# Side-chain replacements in a minibinder against a DUF4351 protein

The target is a DUF4351 domain-containing protein from the cyanobacterium *Chamaesiphon minutus*, and the sequence used here may be only one domain of it. The binding site is mostly helical, with aliphatic and aromatic side chains interspersed among charged ones.

Target sequence: MLLHLKLLGKSESAKLAFADILKLDPNLELRNDIIEVSIKYCVYLEQFQSELTAEDLSFMTYVKEVEEAYQEWVKKRQAEGKIEGKIEGKIELVNKMVRAKFGIDTLTAELSDRLSRLSDRQLDEFTSKIFEWQDLSEMVAWLNTPQA

Starting binder, 92 residues: MSKKIVILLLKLVDFIKKQLVKLIKNKEKAKEAIYHIKKLVKILMKAVDSFPDKEKKELRKEIDEKYEEIIEELKEKGRREEEEERRRRRRR

The two are predicted to dock like this:
Amino acid sequence: MLLHLKLLGKSESAKLAFADILKLDPNLELRNDIIEVSIKYCVYLEQFQSELTAEDLSFMTYVKEVEEAYQEWVKKRQAEGKIEGKIEGKIELVNKMVRAKFGIDTLTAELSDRLSRLSDRQLDEFTSKIFEWQDLSEMVAWLNTPQA
Amino acid sequence: MSKKIVILLLKLVDFIKKQLVKLIKNKEKAKEAIYHIKKLVKILMKAVDSFPDKEKKELRKEIDEKYEEIIEELKEKGRREEEEERRRRRRR
């Protein structure tokens, strides 16, 4: 057991504590939450300039270095999420096109699942091909054809 | 892993509180300081959520007590500094 949280919450510089937090798994949500809060705190500290101690300034400098790497990581995650969201949007569109073209209120779970497994390229091809099909069986035949 | 995160967060909270207490000059600044402490405490409570129920309850109680002490200290500092400023203006 920790010898009272009070004793363990004392002493060492914030920089050392923050550095230990950065060693945690980058995918850990808590780690990223701590980074975000620390960045906001450092922005808040900027208004106090001459009242800051050397320890404050050292901590702020370190957080700023981390912020740069962190923002690049966020950009990468957002770009990945944007790509995934684009594909999800295409799947939703394809579902709507199928329902509208063939007069179906809802797709079966099996058909819906098969449409959601289409790749980005297959989804684009699907949107072109659907204008050529006369009935649902032609669509199903296309879905069953091996795709290269 | 969770105990390590809780310990590190407590060290961070203590450091930040010590610095904020020095910077508070009125009630408005006290409210701003409390906001930053509140954000950290929220993360601390998230970290404690992964603990077994018995330890979780005890840790939440200790954190709440520490948080209340910190909030009261910051509010009192804001009140005192604002009152001191009013006294200075009257003497002029």

The starting binder meets the target with two helices. Helix 1 lays mostly hydrophobic side chains against target residues including Ala14, Ala17, Ile21, Tyr41 and Phe59, while helix 2 covers target Leu30, Asp33, Val37 and Tyr44.

All structures and outcomes here come from computational prediction, not from measurement. Each variant is built on the running best, initially the starting design, and compared with it. The replacements in each heading are made in the binder.

## Variant 1: leucine in place of Ile16

This replacement is expected to reduce affinity. Binder Ile16, on helix 1, rests against target Tyr41, and with leucine the binder cannot be placed reliably. The two side chains are equal in size but branch at different carbons, so shape may matter more here than hydrophobicity alone.

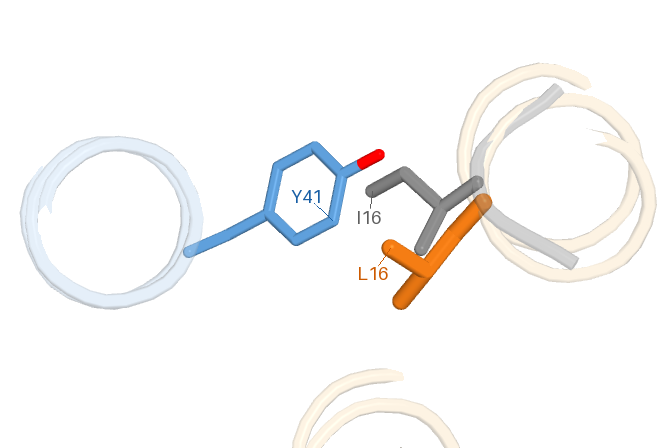
Leucine in place of Ile16 near target Tyr41, overlaid on the earlier pose, with the old side chain gray, the new one orange and the target blue. In every panel, a dashed line is a polar contact in that particular model; the text follows the consensus of the predictions, so the two can differ.

## Variant 2: serine in place of Ile7 and lysine in place of Phe15

Computed binding goes down. On helix 1, Ile7 only grazes target Leu8, whereas Phe15 lies against target Ala14, Glu55 and Phe59. The variant has no dependable pose. Putting a charge where a ring meets nonpolar neighbours is a plausible cause, though the serine may contribute.

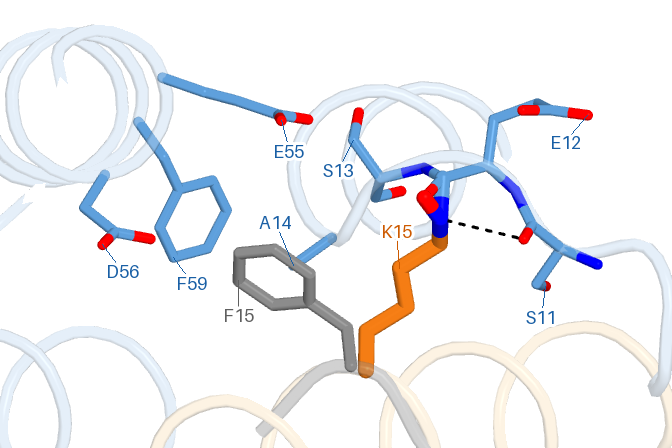
Lysine in place of Phe15, with target residues including Ala14, Glu55 and Phe59.

## Variant 3: phenylalanine in place of Leu9, isoleucine in place of Phe15, lysine in place of Glu32 and alanine in place of Lys46

Predicted affinity falls. In the running best, binder Leu9 touches target Ile34, binder Glu32 hydrogen-bonds to target Tyr44, and binder Lys46 forms a salt bridge with target Asp33. Alanine cannot make that bridge, and the ring at position 15 is also gone. With the new arrangement uncertain, no single replacement can be blamed.

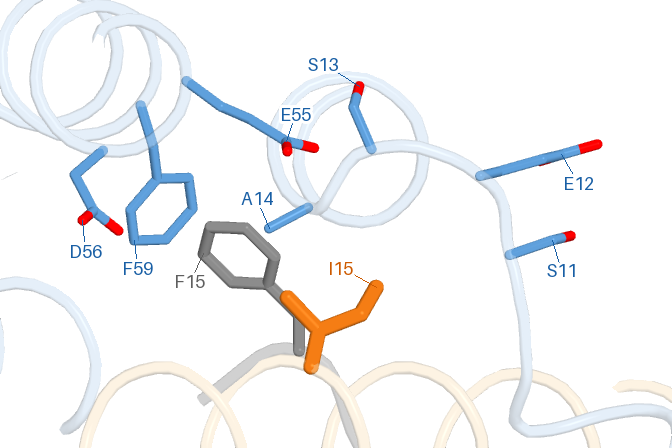
Isoleucine in place of Phe15, overlaid on the earlier pose near target Ala14, Glu55 and Phe59.

## Variant 4: valine in place of Leu8 and methionine in place of Leu9

The modelled interaction gets weaker. These leucines are neighbours on helix 1, the first against target Ala17, Asp20 and Ile21 and the second against target Ile34. Valine's shorter reach or methionine's flexibility could loosen that packing, but there is no trustworthy pose to inspect.

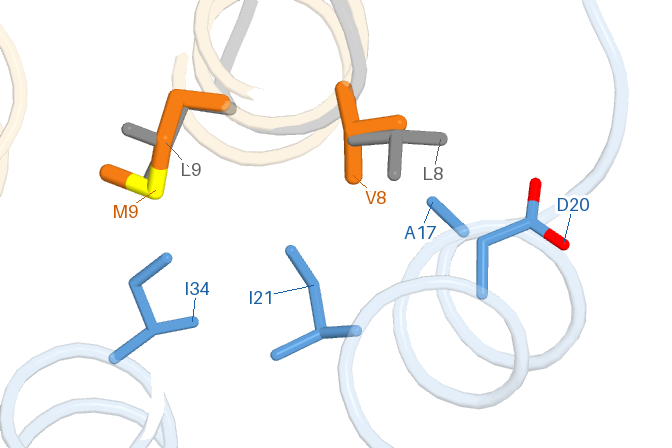
Valine in place of Leu8 and methionine in place of Leu9, with target Ala17, Asp20, Ile21 and Ile34.

## Variant 5: methionine in place of Leu10 and aspartate in place of Glu32

Predicted binding is weaker, and the binder's position becomes unclear. Binder Leu10 normally touches target Leu5, while binder Glu32 leans on and hydrogen-bonds to target Tyr44. Both replacements are conservative, but aspartate is one carbon shorter and may not reach the tyrosine, and methionine lacks leucine's branched end.

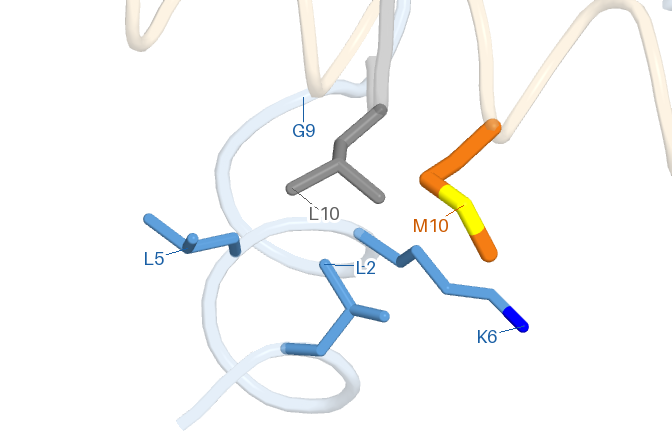
Methionine in place of Leu10, with target Leu2, Leu5, Lys6 and Gly9.

## Variant 6: alanine in place of Leu8, leucine in place of Phe15, valine in place of Ala33 and leucine in place of Lys46

Together these are expected to reduce affinity. Two packing side chains on helix 1 shrink, and helix 2 loses the charge that pairs with target Asp33. Binder Ala33 has only a glancing contact with target Tyr44. No clear binding mode emerges, so lost packing and lost charge both remain possible causes.

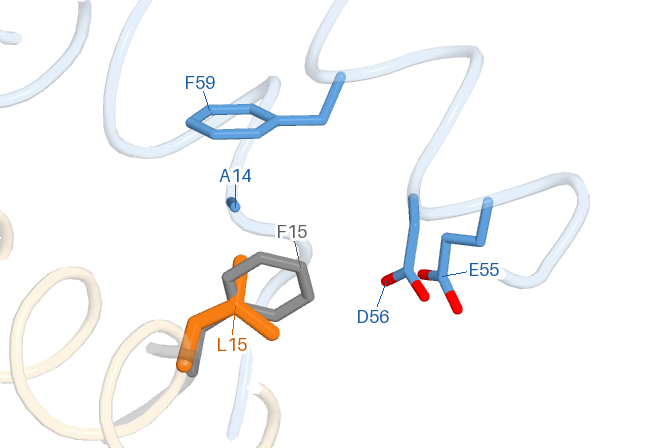
Leucine in place of Phe15, with target Ala14, Glu55, Asp56 and Phe59.

## Variant 7: tryptophan in place of Glu32 and histidine in place of Ile43

Computed binding drops. Binder Ile43, on helix 2, sits against target Asp33, Ile34 and Val37, a largely nonpolar patch that may suit a polar ring poorly. Tryptophan also removes the carboxylate that bonds to target Tyr44. The complex is too uncertain to separate these effects.

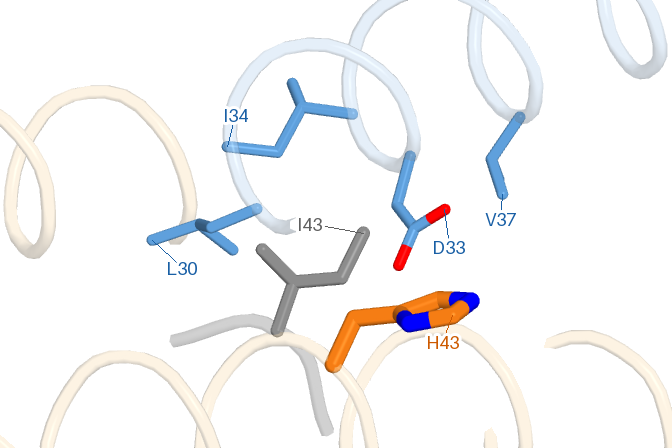
Histidine in place of Ile43, with target Leu30, Asp33, Ile34 and Val37.

## Variant 8: arginine in place of Met1 and threonine in place of Lys11

Predicted affinity rises sharply, and this variant becomes the running best. On helix 1, Lys11 simply rests on target Ala17. Threonine keeps that contact, adds target Glu12 and hydrogen-bonds to the backbone of target Gly9. Elsewhere, binder Leu59 now touches target Leu2, and binder Glu62 bonds to that residue's backbone.

A short side chain may let the binder settle closer to the target's N-terminal region. Binder Met1 hardly reaches target Leu24 and Arg1 makes no lasting contact, so threonine is the likelier contributor, although neither is tested alone. Both carry forward.

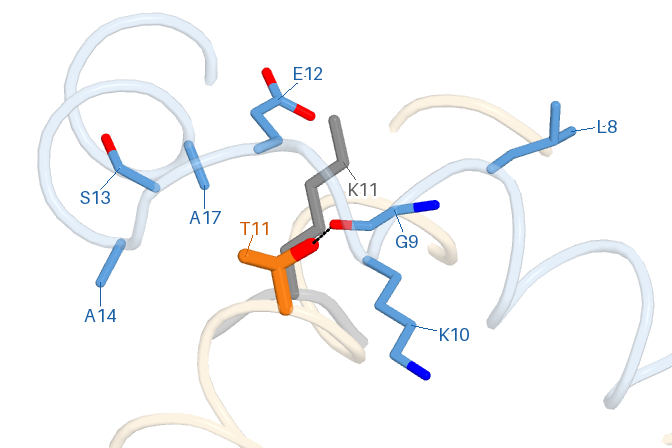
Threonine in place of Lys11, with target residues including Gly9, Glu12 and Ala17.

## Variant 9: methionine in place of Gln19

The modelled interaction gets much weaker, leaving no reliable pose. Binder Gln19, on helix 1, lies against target Asp56. Methionine is similar in length but cannot donate hydrogen bonds, which suggests that this acidic spot needs a polar partner.

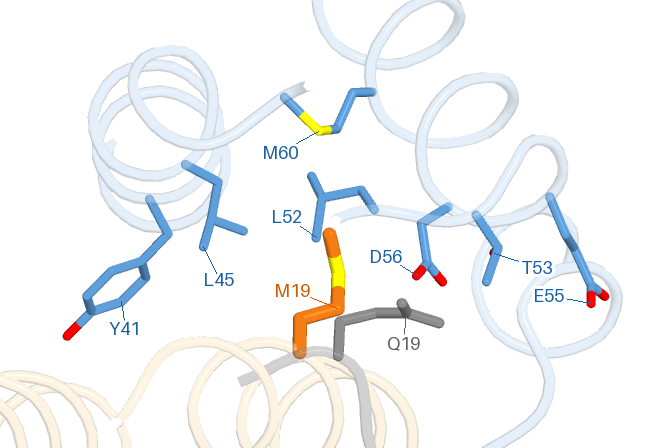
Methionine in place of Gln19, with target residues including Tyr41, Leu45 and Asp56.

## Variant 10: phenylalanine in place of Leu8, glutamate in place of Leu20, isoleucine in place of Leu23 and asparagine in place of Glu58

Predicted binding weakens. Binder Phe8 gains target Phe18 and Ile34 but leaves Asp20. Binder Glu20 hydrogen-bonds to target Tyr41 but gives up leucine's contact with target Tyr44. Binder Ile23 still meets target Phe48, and position 58, on helix 3, has no steady contact either way.

Binder Gln19 and Lys22 gain polar bonds to target Asp56, while binder Thr11, Glu32 and Lys39 lose packing on target Ala17, Tyr44 and Val37, respectively. The new bonds apparently do not repay the lost packing or the cost of placing a charge beside aromatic rings.

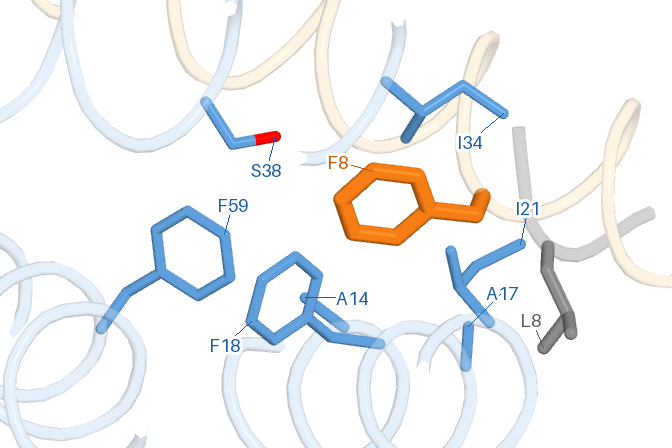
Phenylalanine in place of Leu8, with target residues including Ala17, Phe18, Ile21 and Ile34.

## Variant 11: phenylalanine in place of Leu10

Computed binding goes down steeply. In the running best, binder Leu10 nestles against target Leu2, Leu5 and Lys6. A larger, rigid ring may not fit there, although the variant's placement is too doubtful to show a clash.

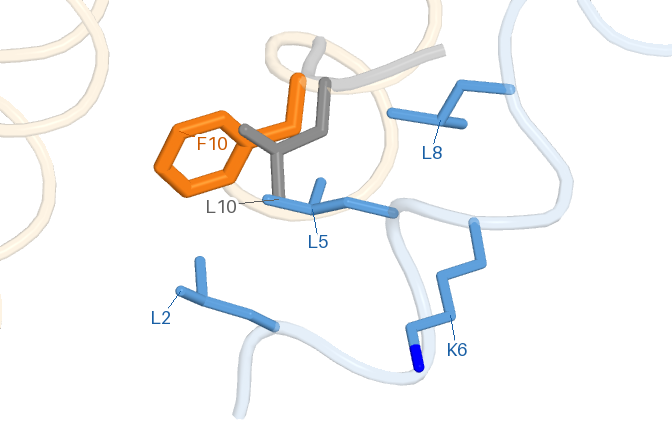
Phenylalanine in place of Leu10, with target Leu2, Leu5, Lys6 and Leu8.

## Variant 12: isoleucine in place of Leu10 and valine in place of Ile43

This pair is expected to reduce affinity greatly. Isoleucine shifts the branch point of the side chain facing target Leu2 and Leu5, and valine trims a carbon from the one facing target Ile34 and Val37. The binder finds no settled position, suggesting that at least one site depends on exact shape.

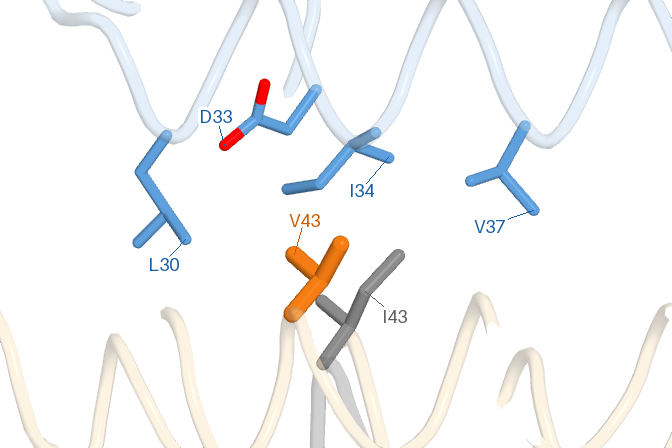
Valine in place of Ile43, with target Leu30, Asp33, Ile34 and Val37.

## Variant 13: glutamate in place of Leu10, leucine in place of Phe15, proline in place of Ala47 and lysine in place of Glu62

Predicted affinity falls far below that of the running best. Glutamate brings charge to a leucine-rich patch, position 15 loses its ring, and proline may distort helix 2 near target Leu30. Replacing binder Glu62 also endangers its bond to the backbone of target Leu2. Without a credible pose, these causes cannot be ranked.

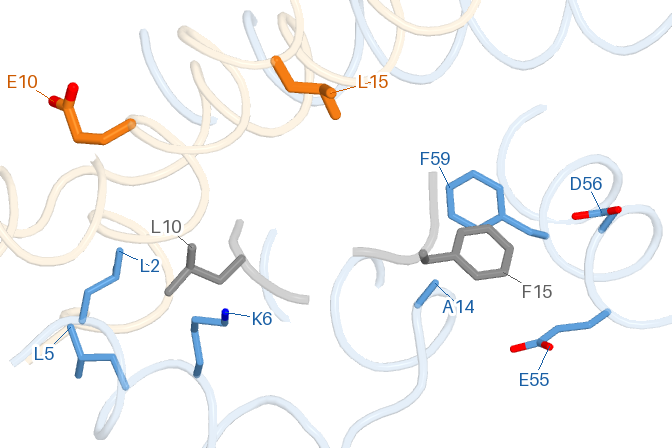
Leucine in place of Phe15 and glutamate in place of Leu10, overlaid on the earlier pose near target Leu2, Leu5, Ala14 and Phe59.

## Variant 14: valine in place of Leu12 and valine in place of Ile63

Predicted binding is much weaker. Binder Leu12 reaches from helix 1 to target Ala14 and Phe59, and binder Ile63 reaches from helix 3 to target Leu2. Shortening them may leave gaps in the hydrophobic packing, though the resulting complex is poorly defined.

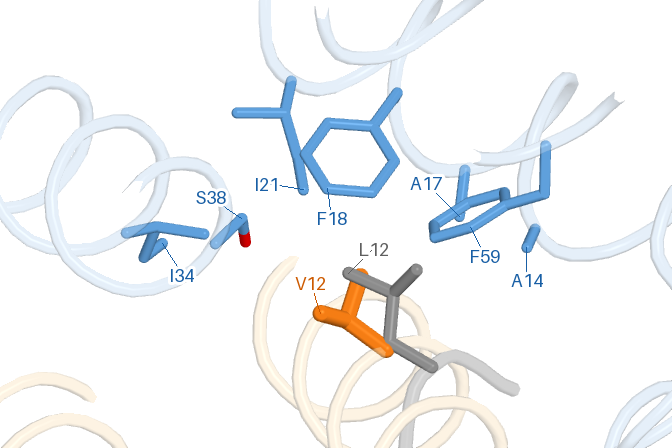
Valine in place of Leu12, with target residues including Ala14, Phe18 and Phe59.

## Variant 15: lysine in place of Leu8, alanine in place of Ile16, arginine in place of Lys22 and glutamine in place of His36

The modelled interaction gets stronger, and all four replacements enter the running best. Binder Lys8 keeps leucine's contacts and adds salt bridges to target Glu12 and Asp20, showing how lysine can pack with its hydrocarbon stem while pairing through its tip. Where binder Lys22 only brushes target Thr53, arginine forms a salt bridge with target Asp56 and bonds to the backbone of target Glu51.

Binder Ala16 still touches target Tyr41 and now hydrogen-bonds to it through its own backbone, perhaps because the small side chain leaves room. Binder Gln36 keeps target Tyr44 and adds Tyr41. Binder Lys46 loses its contact with target Leu30, and binder Glu62 its bond to target Leu2. The net gain belongs to the set as a whole.

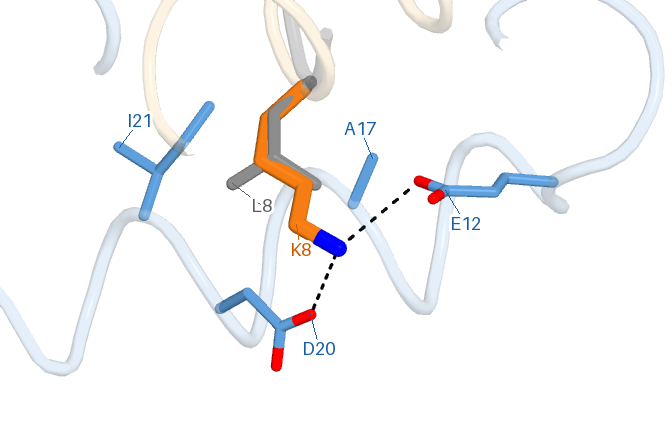
Lysine in place of Leu8, with target Glu12, Ala17, Asp20 and Ile21.

## Variant 16: tyrosine in place of Leu40

This replacement is expected to enhance affinity and joins the running best. On helix 2, Leu40 touches only target Val37. Tyrosine keeps that contact, extends to target Ser38 and Tyr41, and hydrogen-bonds to the serine. A ring with a polar tip seems well matched to this partly polar surface. Binder Leu23 also gains target Leu52, and binder Lys46 regains target Leu30.

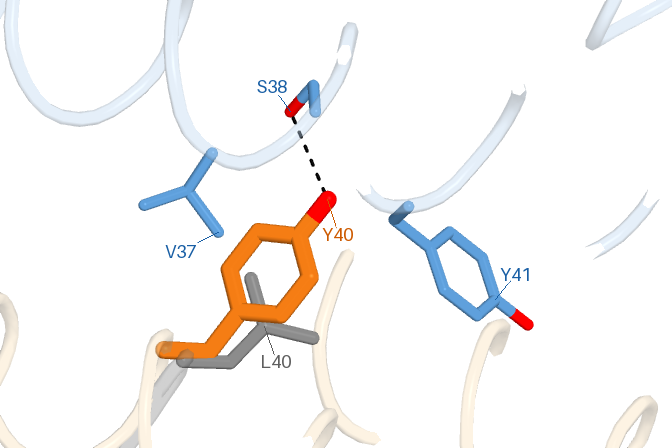
Tyrosine in place of Leu40, with target Val37, Ser38 and Tyr41.

## Variant 17: tyrosine in place of Leu9 and tyrosine in place of Phe15

Computed binding goes down. Binder Tyr9 still meets target Ile34. Binder Phe15 by now spans target Gly9, Lys10, Ser11, Ala14 and Phe59, but tyrosine retains only the last two. Binder Leu12 gains target Ile21, while binder Lys18, Lys39 and Ile43 each lose packing. Neither new hydroxyl bonds to the target, so the extra bulk may simply disturb the fit.

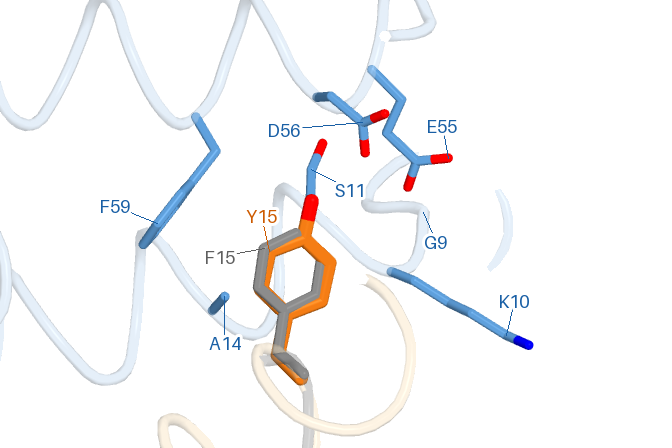
Tyrosine in place of Phe15, with target residues including Gly9, Lys10, Ser11, Ala14 and Phe59.

## Variant 18: methionine in place of Ile43

Predicted affinity falls sharply, and the binder can no longer be positioned with confidence. Binder Ile43 fits against target Asp33, Ile34 and Val37. Since methionine is also hydrophobic, this patch probably depends on isoleucine's compact, branched shape.

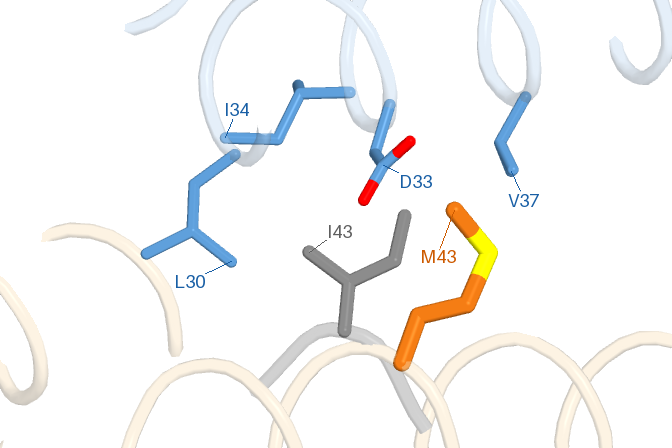
Methionine in place of Ile43, overlaid on the earlier pose near target Leu30, Asp33, Ile34 and Val37.

## The final design

The overall best is variant 16, which differs from the start by Arg1, Lys8, Thr11, Ala16, Arg22, Gln36 and Tyr40. Its interface is modelled with confidence, and its predicted binding is far stronger than that of the starting design.

Final sequence: RSKKIVIKLLTLVDFAKKQLVRLIKNKEKAKEAIYQIKKYVKILMKAVDSFPDKEKKELRKEIDEKYEEIIEELKEKGRREEEEERRRRRRR

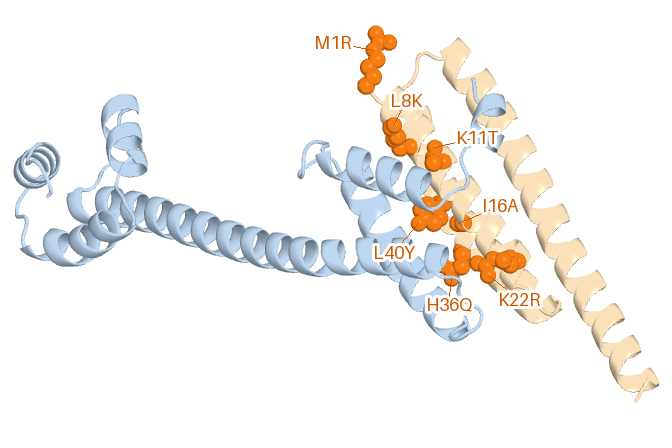
The whole final complex, with the target pale blue, the binder pale orange and the side chains that differ from the start as orange spheres.

## What this target wants from a binder

The predictions favor a closely fitted hydrophobic core. Binder Leu10 faces target Leu2, binder Leu12 and Phe15 face target Ala14 and Phe59, and binder Ile43 faces target Ile34 and Val37.

Around that core, they favor polar groups with specific partners. The clearest cases, each tested alone, are binder Tyr40, bonded to target Ser38, and binder Gln19, bonded in the final design to target Tyr41 and Asp56. Small side chains at binder positions 11 and 16, and long positive ones at 8 and 22 facing target Asp20 and Asp56, are supported only as parts of combinations.

The predictions argue against phenylalanine at binder position 10, leucine at 16 and methionine at 19 or 43. Every variant that alters binder Leu9, Phe15, Glu32 or Lys46 also lowers computed binding, though always alongside other replacements. On this surface, even a swap between similar hydrophobic side chains should not be assumed harmless.